Editing a nanobody against a putative iron-only hydrogenase system regulator

The target is a putative iron-only hydrogenase system regulator from Bacillota, possibly a single domain of it. Its site is mostly helical, with a hydrophobic patch, a lysine and several aspartates.

Target sequence: MENKIAILSIVVNQKTAENIDQLNSLLHDYQDMIVGRMGIPYRERKVSLIAVIVDGLEDDINSLSGKLGMVPNVTVKTSYANTKDDR

Starting nanobody: QVQLQESGGGLVQAGGSLRLSCAASGSTVSNGTVGWYRQAPGKQRELVAVIFSVSTLYADSVKGRFTISRDNAKNTVYLQMDSLRPEDTAVYYCNAHFRGLGRGEYWGQGTQVTVSS

The predicted pose of the binder on its target:
């Protein structure tokens, strides 16, 4: 098994105090595999966009992604980095 | 060493109830994100419930029927399963990610739940 690098693309479609707290609590619990994060509130479309860069085992990345996706009004997509030279 | 040990599975009639337990040692369940997954034969493992901080979240397929809870004094996470259906038949796995123990997930060995019609 090998570590993977991925970007979690997170969209918060309807921000509430509760779902933001849930989102941040999950990210806090997984902070050891988070390389970086960025969030932008996009008021024109009334969404928040968050990108989280992770480095970990694929199962761990999928576990975080799945748990984040259970948060109400939150959608998550995972984009794995292509490291073809690693074979 | 962190270990998770599931118990409470068994055979139950449709409409019945079971309570699964996930006892943790080597870390504290309140310092992590703990979830229950299930895997039926020939199917992908799916997340059914998670507890973290003061929050719980559920898959749509179990919402209203399953309740996840935590007993910090016993260092144990429970999954109360009510109104069981044959479709709930699976091996149920406890999973946890603990703050401060680095990367990685911990898994129990699984407990079989069989719901007969």
């Amino acid at each position: 098994m090998e570590n993977k690098i991925a970007i979690l693309s997170i969209v918060v479609n309807q921000k509430t105090a509760e779902n933001i707290d849930q989102l941040n609590s999950l990210l806090h619990d997984y902070q050891d595999m988070i390389v970086g994060r960025m969030g932008i509130p996009y008021r024109e479309r009334k969404v928040s966009l968050i990108a989280v860069i992770v480095d970990g085992l694929e199962d761990d990345i999928n576990s975080l992604s799945g748990k984040l996706g259970m948060v109400p009004n939150v959608t998550v997509k995972t984009s794995y980095a292509n490291t073809k030279d690693d074979r | 060493q962190v270990q998770l040990q599931e118990s409470g599975g068994g055979l139950v009639q449709a409409g019945g109830s079971l309570r699964l337990s996930c006892a943790a040692s080597g870390s504290t369940v309140s310092n992590g994100t703990v979830g229950w997954y299930r895997q039926a034969p020939g199917k992908q493992r799916e997340l059914v419930a998670v507890i973290f901080s003061v929050s719980t979240l559920y898959a749509d397929s179990v919402k209203g029927r399953f309740t996840i809870s935590r007993d910090n004094a016993k260092n144990t996470v429970y999954l109360q399963m009510d109104s069981l259906r044959p479709e709930d038949t699976a091996v149920y796995y406890c999973n946890a990610h603990f703050r401060g123990l680095g990367r990685g997930e911990y898994w129990g060995q699984g407990t079989q739940v069989t719901v007969s019609s």

Nothing here is measured in an experiment: both structures and binding effects are computed. Numbering is sequential along each chain, with no antibody scheme.

The starting nanobody is the first baseline, the design a variant must beat. Its CDR2 covers target L26, M70 and V71, its framework L47 and CDR2 V50 lie against target K67, and its CDR3 reaches target D29, Y30, D32 and D60. All edits are in the binder.

T to I at position 33, in CDR1, is evaluated for binding, and the predicted call is neutral. Threonine hydrogen-bonds to target D29 and rests against Y30 and K67. Isoleucine gives up that bond but touches all three plus target L26, so added nonpolar contact may offset the loss. The baseline stands.

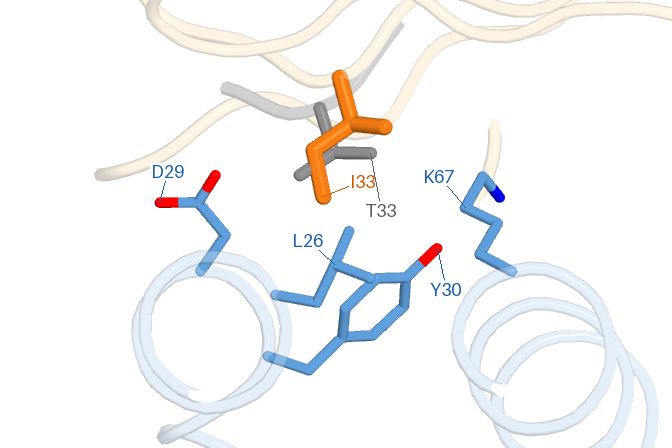
T to I at position 33, old side chain gray and new orange, with target L26, D29, Y30 and K67 in blue. In every panel, a dashed line is a polar contact in that particular model; the description keeps to bonds found in a majority of the models.

The short version for H to Q at position 97, in CDR3: much worse predicted binding. Glutamine still touches target D29 and Y30 but loses histidine's hydrogen bond to the D29 backbone. The pose shifts, and binder T33, L47 and V50 come off target K67, suggesting that the ring helps seat the nanobody.

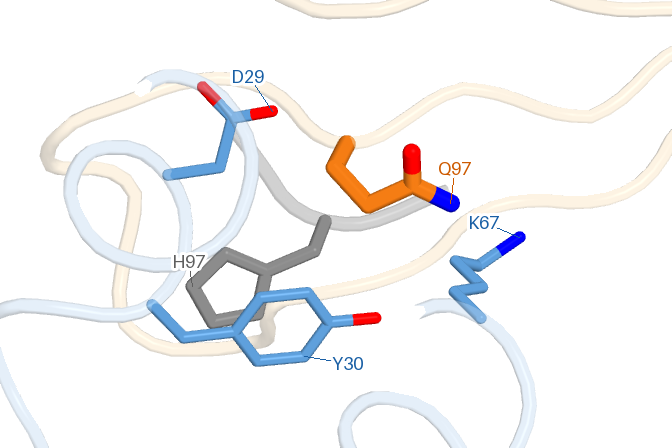
H to Q at position 97, with target D29, Y30 and K67.

For binding, G to D at position 32 with F to W at position 52 is predicted to be strongly detrimental. In CDR1, aspartate only grazes target D29, as glycine does. In CDR2, tryptophan keeps phenylalanine's contacts with target Q22, S25 and L26 and adds a hydrogen bond to S25. Charge repulsion or ring bulk could be responsible.

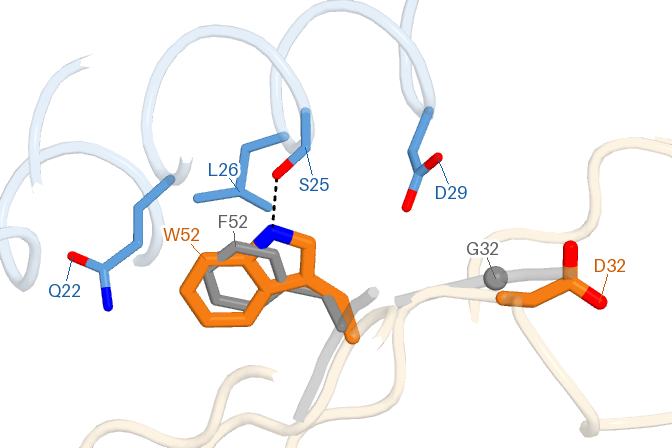
G to D at position 32 and F to W at position 52, with target Q22, S25, L26 and D29.

For T to V at position 33 with L to N at position 57, the computed call is neutral. Valine, like isoleucine, trades the bond to target D29 for contact with L26. In CDR2, asparagine keeps target M70, loses V71 and hydrogen-bonds to Q22, perhaps another even exchange.

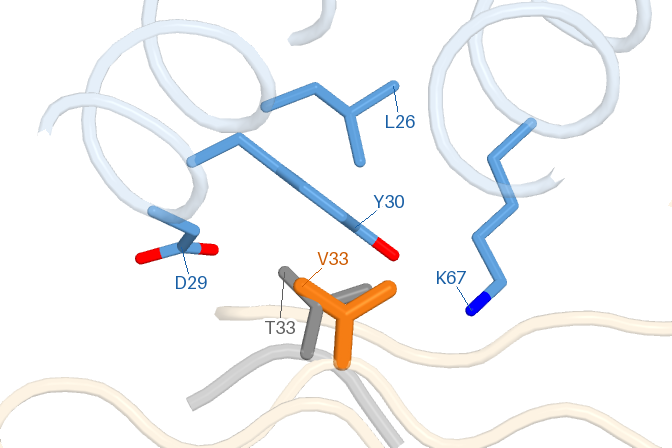
T to V at position 33, with target L26, D29, Y30 and K67.

The short version for G to K at position 102, in CDR3: no expected change in binding. Glycine's backbone bond to target D32 disappears and lysine finds no lasting partner, so that bond seems dispensable.

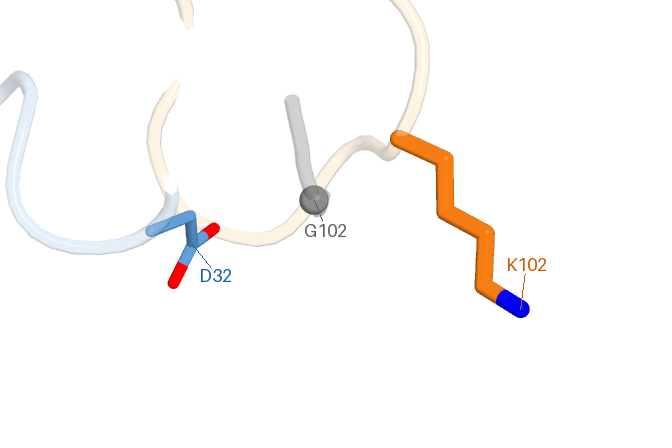
G to K at position 102, with target D32.

For modelled binding, G to A at position 102 is neutral too. The bond to target D32 is again lost, while binder R103 moves against that aspartate. The position appears to tolerate both short and long side chains.

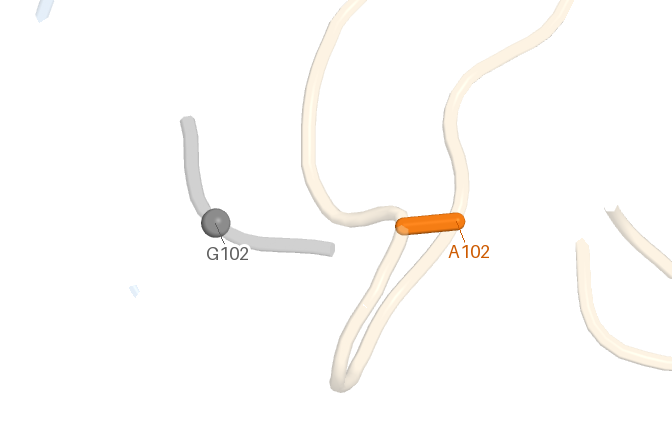
G to A at position 102, with the old binder laid onto the new pose.

G to E at position 32 with G to L at position 104 draws a strongly unfavorable predicted call. In the baseline, binder G32 skims target D29 and the backbone of CDR3 G104 bonds to target D60. The variant has no reliable placement, so contacts cannot explain the loss.

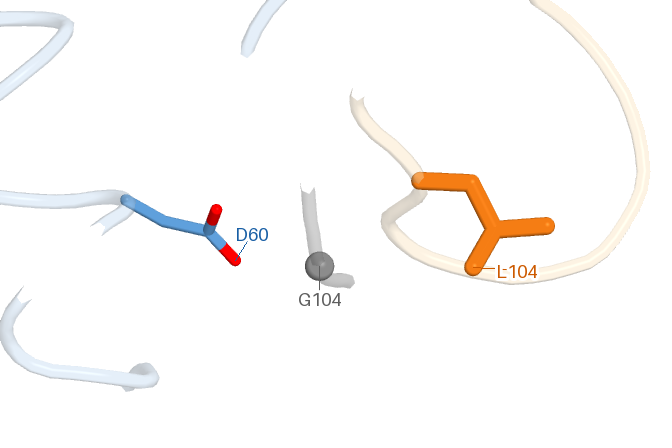
G to L at position 104, with target D60.

The short version for G to N at position 102 with E to R at position 105: much worse predicted binding. In CDR3, E105 hydrogen-bonds to target Y30 and S63 and forms a salt bridge with K67. Arginine would face that lysine with a like charge. This is a plausible cause, but the edits come together and the new pose is uncertain.

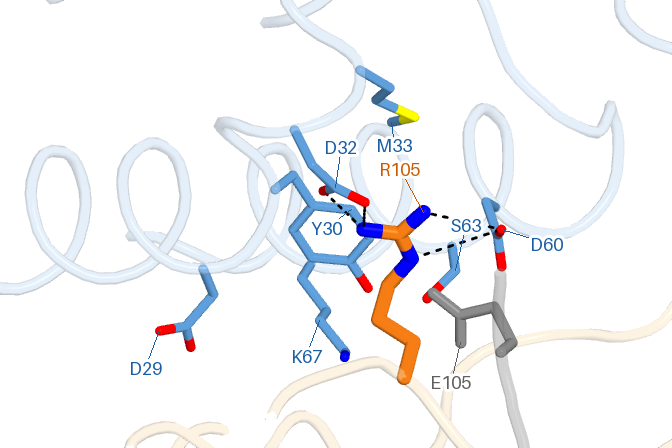
E to R at position 105, with target Y30, D60, S63 and K67.

For binding, V to T at position 34 with S to G at position 53 is predicted to be beneficial. Position 34, in CDR1, has no persistent target contact before or after, and position 53, in CDR2, only brushes target S25. Framework Y37 gains contact with target K67. The loops may settle differently, though the direct contacts explain little. Both edits enter the baseline.

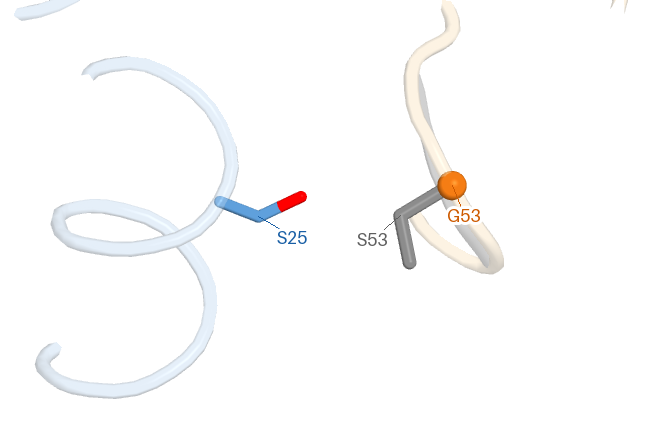
S to G at position 53, with target S25.

R to K at position 103, in CDR3, is evaluated next, and the computed call is neutral. Arginine touches target M33 and D55 and bonds to the D55 backbone. Lysine loses M33 and that bond but forms a salt bridge with D55, apparently a fair trade. Arginine stays.

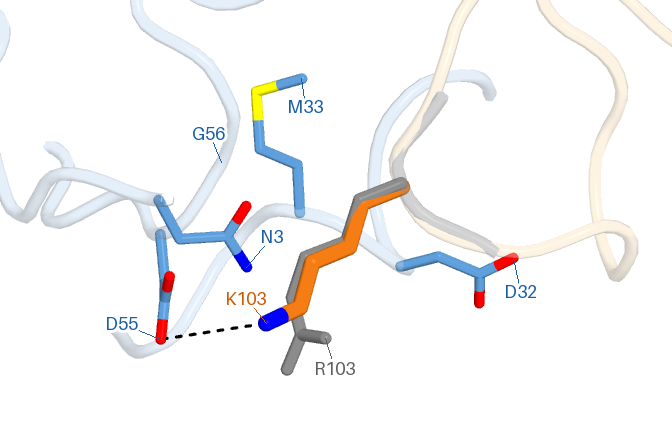
R to K at position 103, with target D32, M33 and D55.

The short version for L to E at position 101, in CDR3: better predicted binding. Leucine scarcely reaches target D32, and glutamate has no steady partner, so the effect is probably indirect. Binder Y37 switches its hydrogen bond from target S63 to K67, binder H97 gains one to target D32, and binder T33 leaves target Y30. The edit joins the baseline.

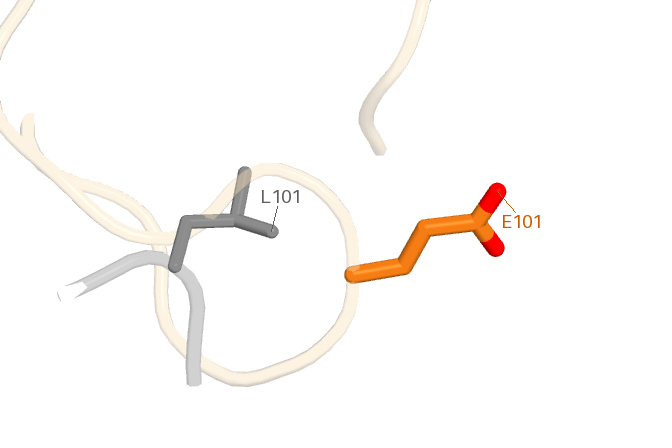
L to E at position 101, with the old binder laid onto the new pose.

For modelled binding, L to W at position 57 is strongly detrimental. Leucine lies against target M70 and V71, whereas tryptophan yields no dependable pose. Since the smaller asparagine is tolerated in an earlier pair, bulk is the likelier problem.

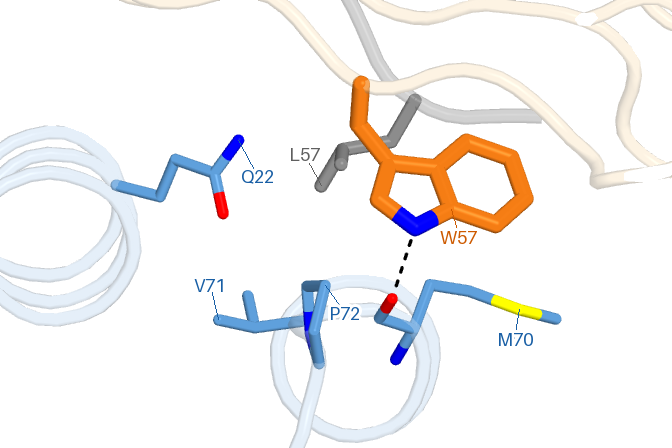
L to W at position 57, with target Q22, M70, V71 and P72.

For G to S at position 104, the predicted call is unfavorable. Glycine now just grazes target D32, and serine grazes target D60 instead. The bonds from binder Y37 and H97 to target K67 and D32 vanish, suggesting that even a small side chain disturbs this loop.

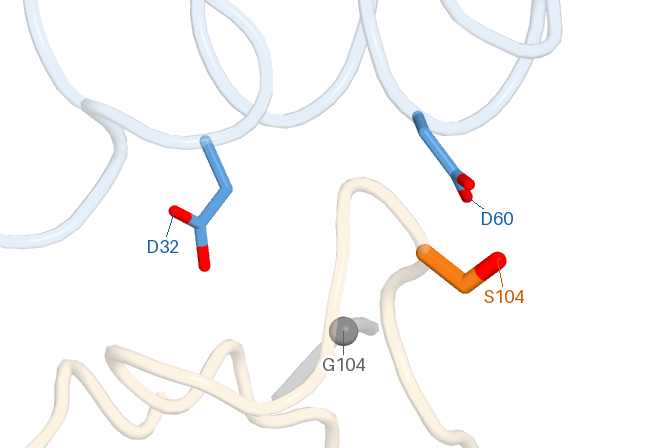
G to S at position 104, with target D32 and D60.

The short version for G to N at position 32 with V to Q at position 50: much worse expected binding. Position 32 remains at the fringe of target D29. Glutamine largely loses valine's contact with target K67, and binder T33, Y37 and L47 lose contacts with it too. A polar group may suit the lysine's hydrocarbon stem poorly, though neither edit is isolated.

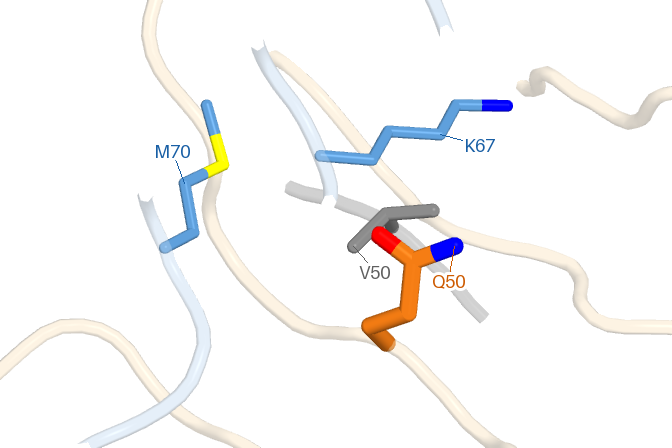
V to Q at position 50, with target K67 and M70.

For binding, G to H at position 32 with H to E at position 97 is predicted to be strongly detrimental. Position 32 loses its faint touch on target D29. Glutamate replaces histidine's bond to target D32 with bonds to Y30 and S63 and a salt bridge to K67. Yet the pose shifts and binder T33 loses its hold on target L26 and D29, so attractive new contacts need not mean a better interface.

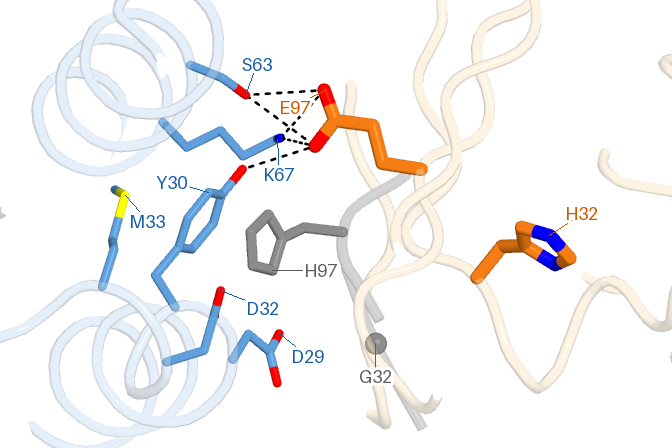
G to H at position 32 and H to E at position 97, with target D29, Y30, D32, S63 and K67.

S to P at position 55, in CDR2, receives a strongly unfavorable computed call. Both residues touch target Q22, but binder T33 loses target L26 and its backbone bond to D29. Proline restricts the backbone and lacks an amide hydrogen, which may distort the loop.

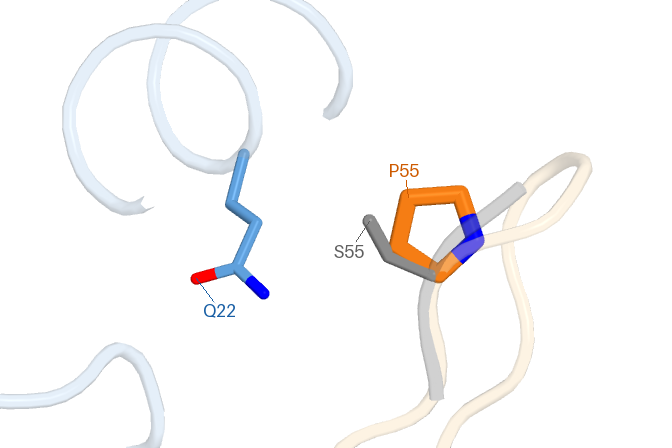
S to P at position 55, with target Q22.

The short version for N to Y at position 95 with E to W at position 105: much worse predicted binding. Both original CDR3 residues hold target K67, by a hydrogen bond and a salt bridge respectively. Two large aromatics probably crowd this polar spot, but no trustworthy pose emerges.

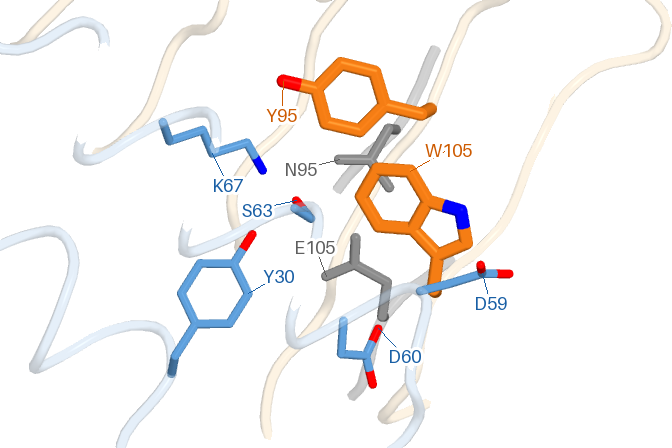
N to Y at position 95 and E to W at position 105, with target Y30, D60, S63 and K67.

For modelled binding, F to K at position 52 with Y to M at position 58 is strongly detrimental. In CDR2, phenylalanine covers target Q22, S25 and L26, while tyrosine hardly reaches M70. Replacing the phenyl ring with a charge is the likelier cause, though the variant's placement is unresolved.

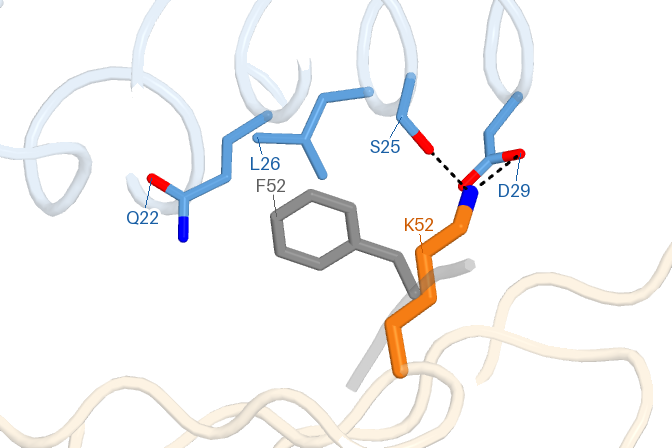
F to K at position 52, with target Q22, S25, L26 and D29.

For R to A at position 99 with G to N at position 104, the predicted call is strongly unfavorable. In CDR3, alanine still touches target D29 but loses arginine's salt bridge to it and the contact with target H28. Asparagine skims target L57 and D60 instead of D32. The bonds lost with serine at 104 disappear again, so either edit could contribute.

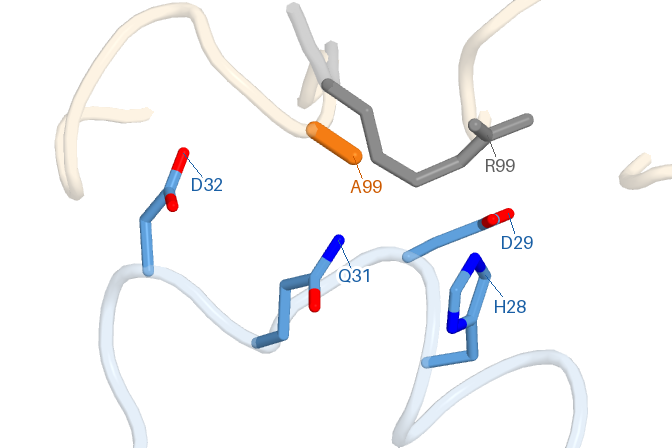
R to A at position 99, with target H28, D29, Q31 and D32.

The best design carries V to T at position 34, S to G at position 53 and L to E at position 101. It is predicted to bind far better than the start, with a confidently modelled interface.

Final nanobody: QVQLQESGGGLVQAGGSLRLSCAASGSTVSNGTTGWYRQAPGKQRELVAVIFGVSTLYADSVKGRFTISRDNAKNTVYLQMDSLRPEDTAVYYCNAHFRGEGRGEYWGQGTQVTVSS

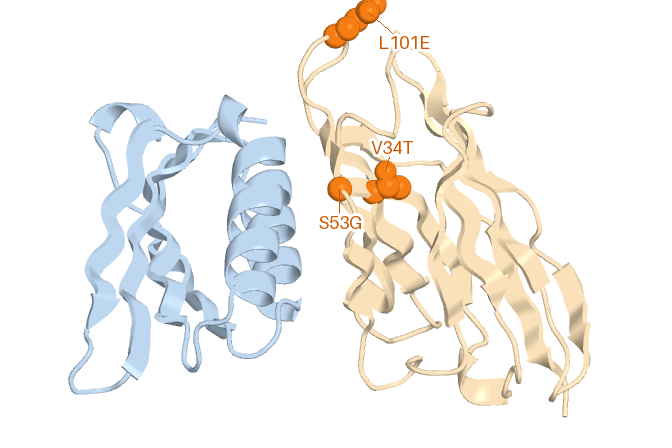
The final complex, target pale blue and binder pale orange, with changed side chains as orange spheres.

The predictions favor a binder that surrounds target K67, with nonpolar L47 and V50 alongside it, Y37 and N95 offering hydrogen bonds, and acidic E105 opposite its charge. They also favor binder F52 over target L26, a modest side chain at binder position 57 beside target M70, binder H97 at target Y30 and D32, and basic R99 facing target D29. Several of these preferences rest on paired edits. Binder positions 33, 102 and 103 tolerate some change.

The predicted gains come from edits with little direct target contact: threonine at 34 together with glycine at 53, and glutamate at 101. The predictions argue against tryptophan at binder position 57, proline at 55, replacing H97 or G104, and removing the partners of target K67. Keeping binder G32 is prudent, although its replacements are only seen alongside other edits.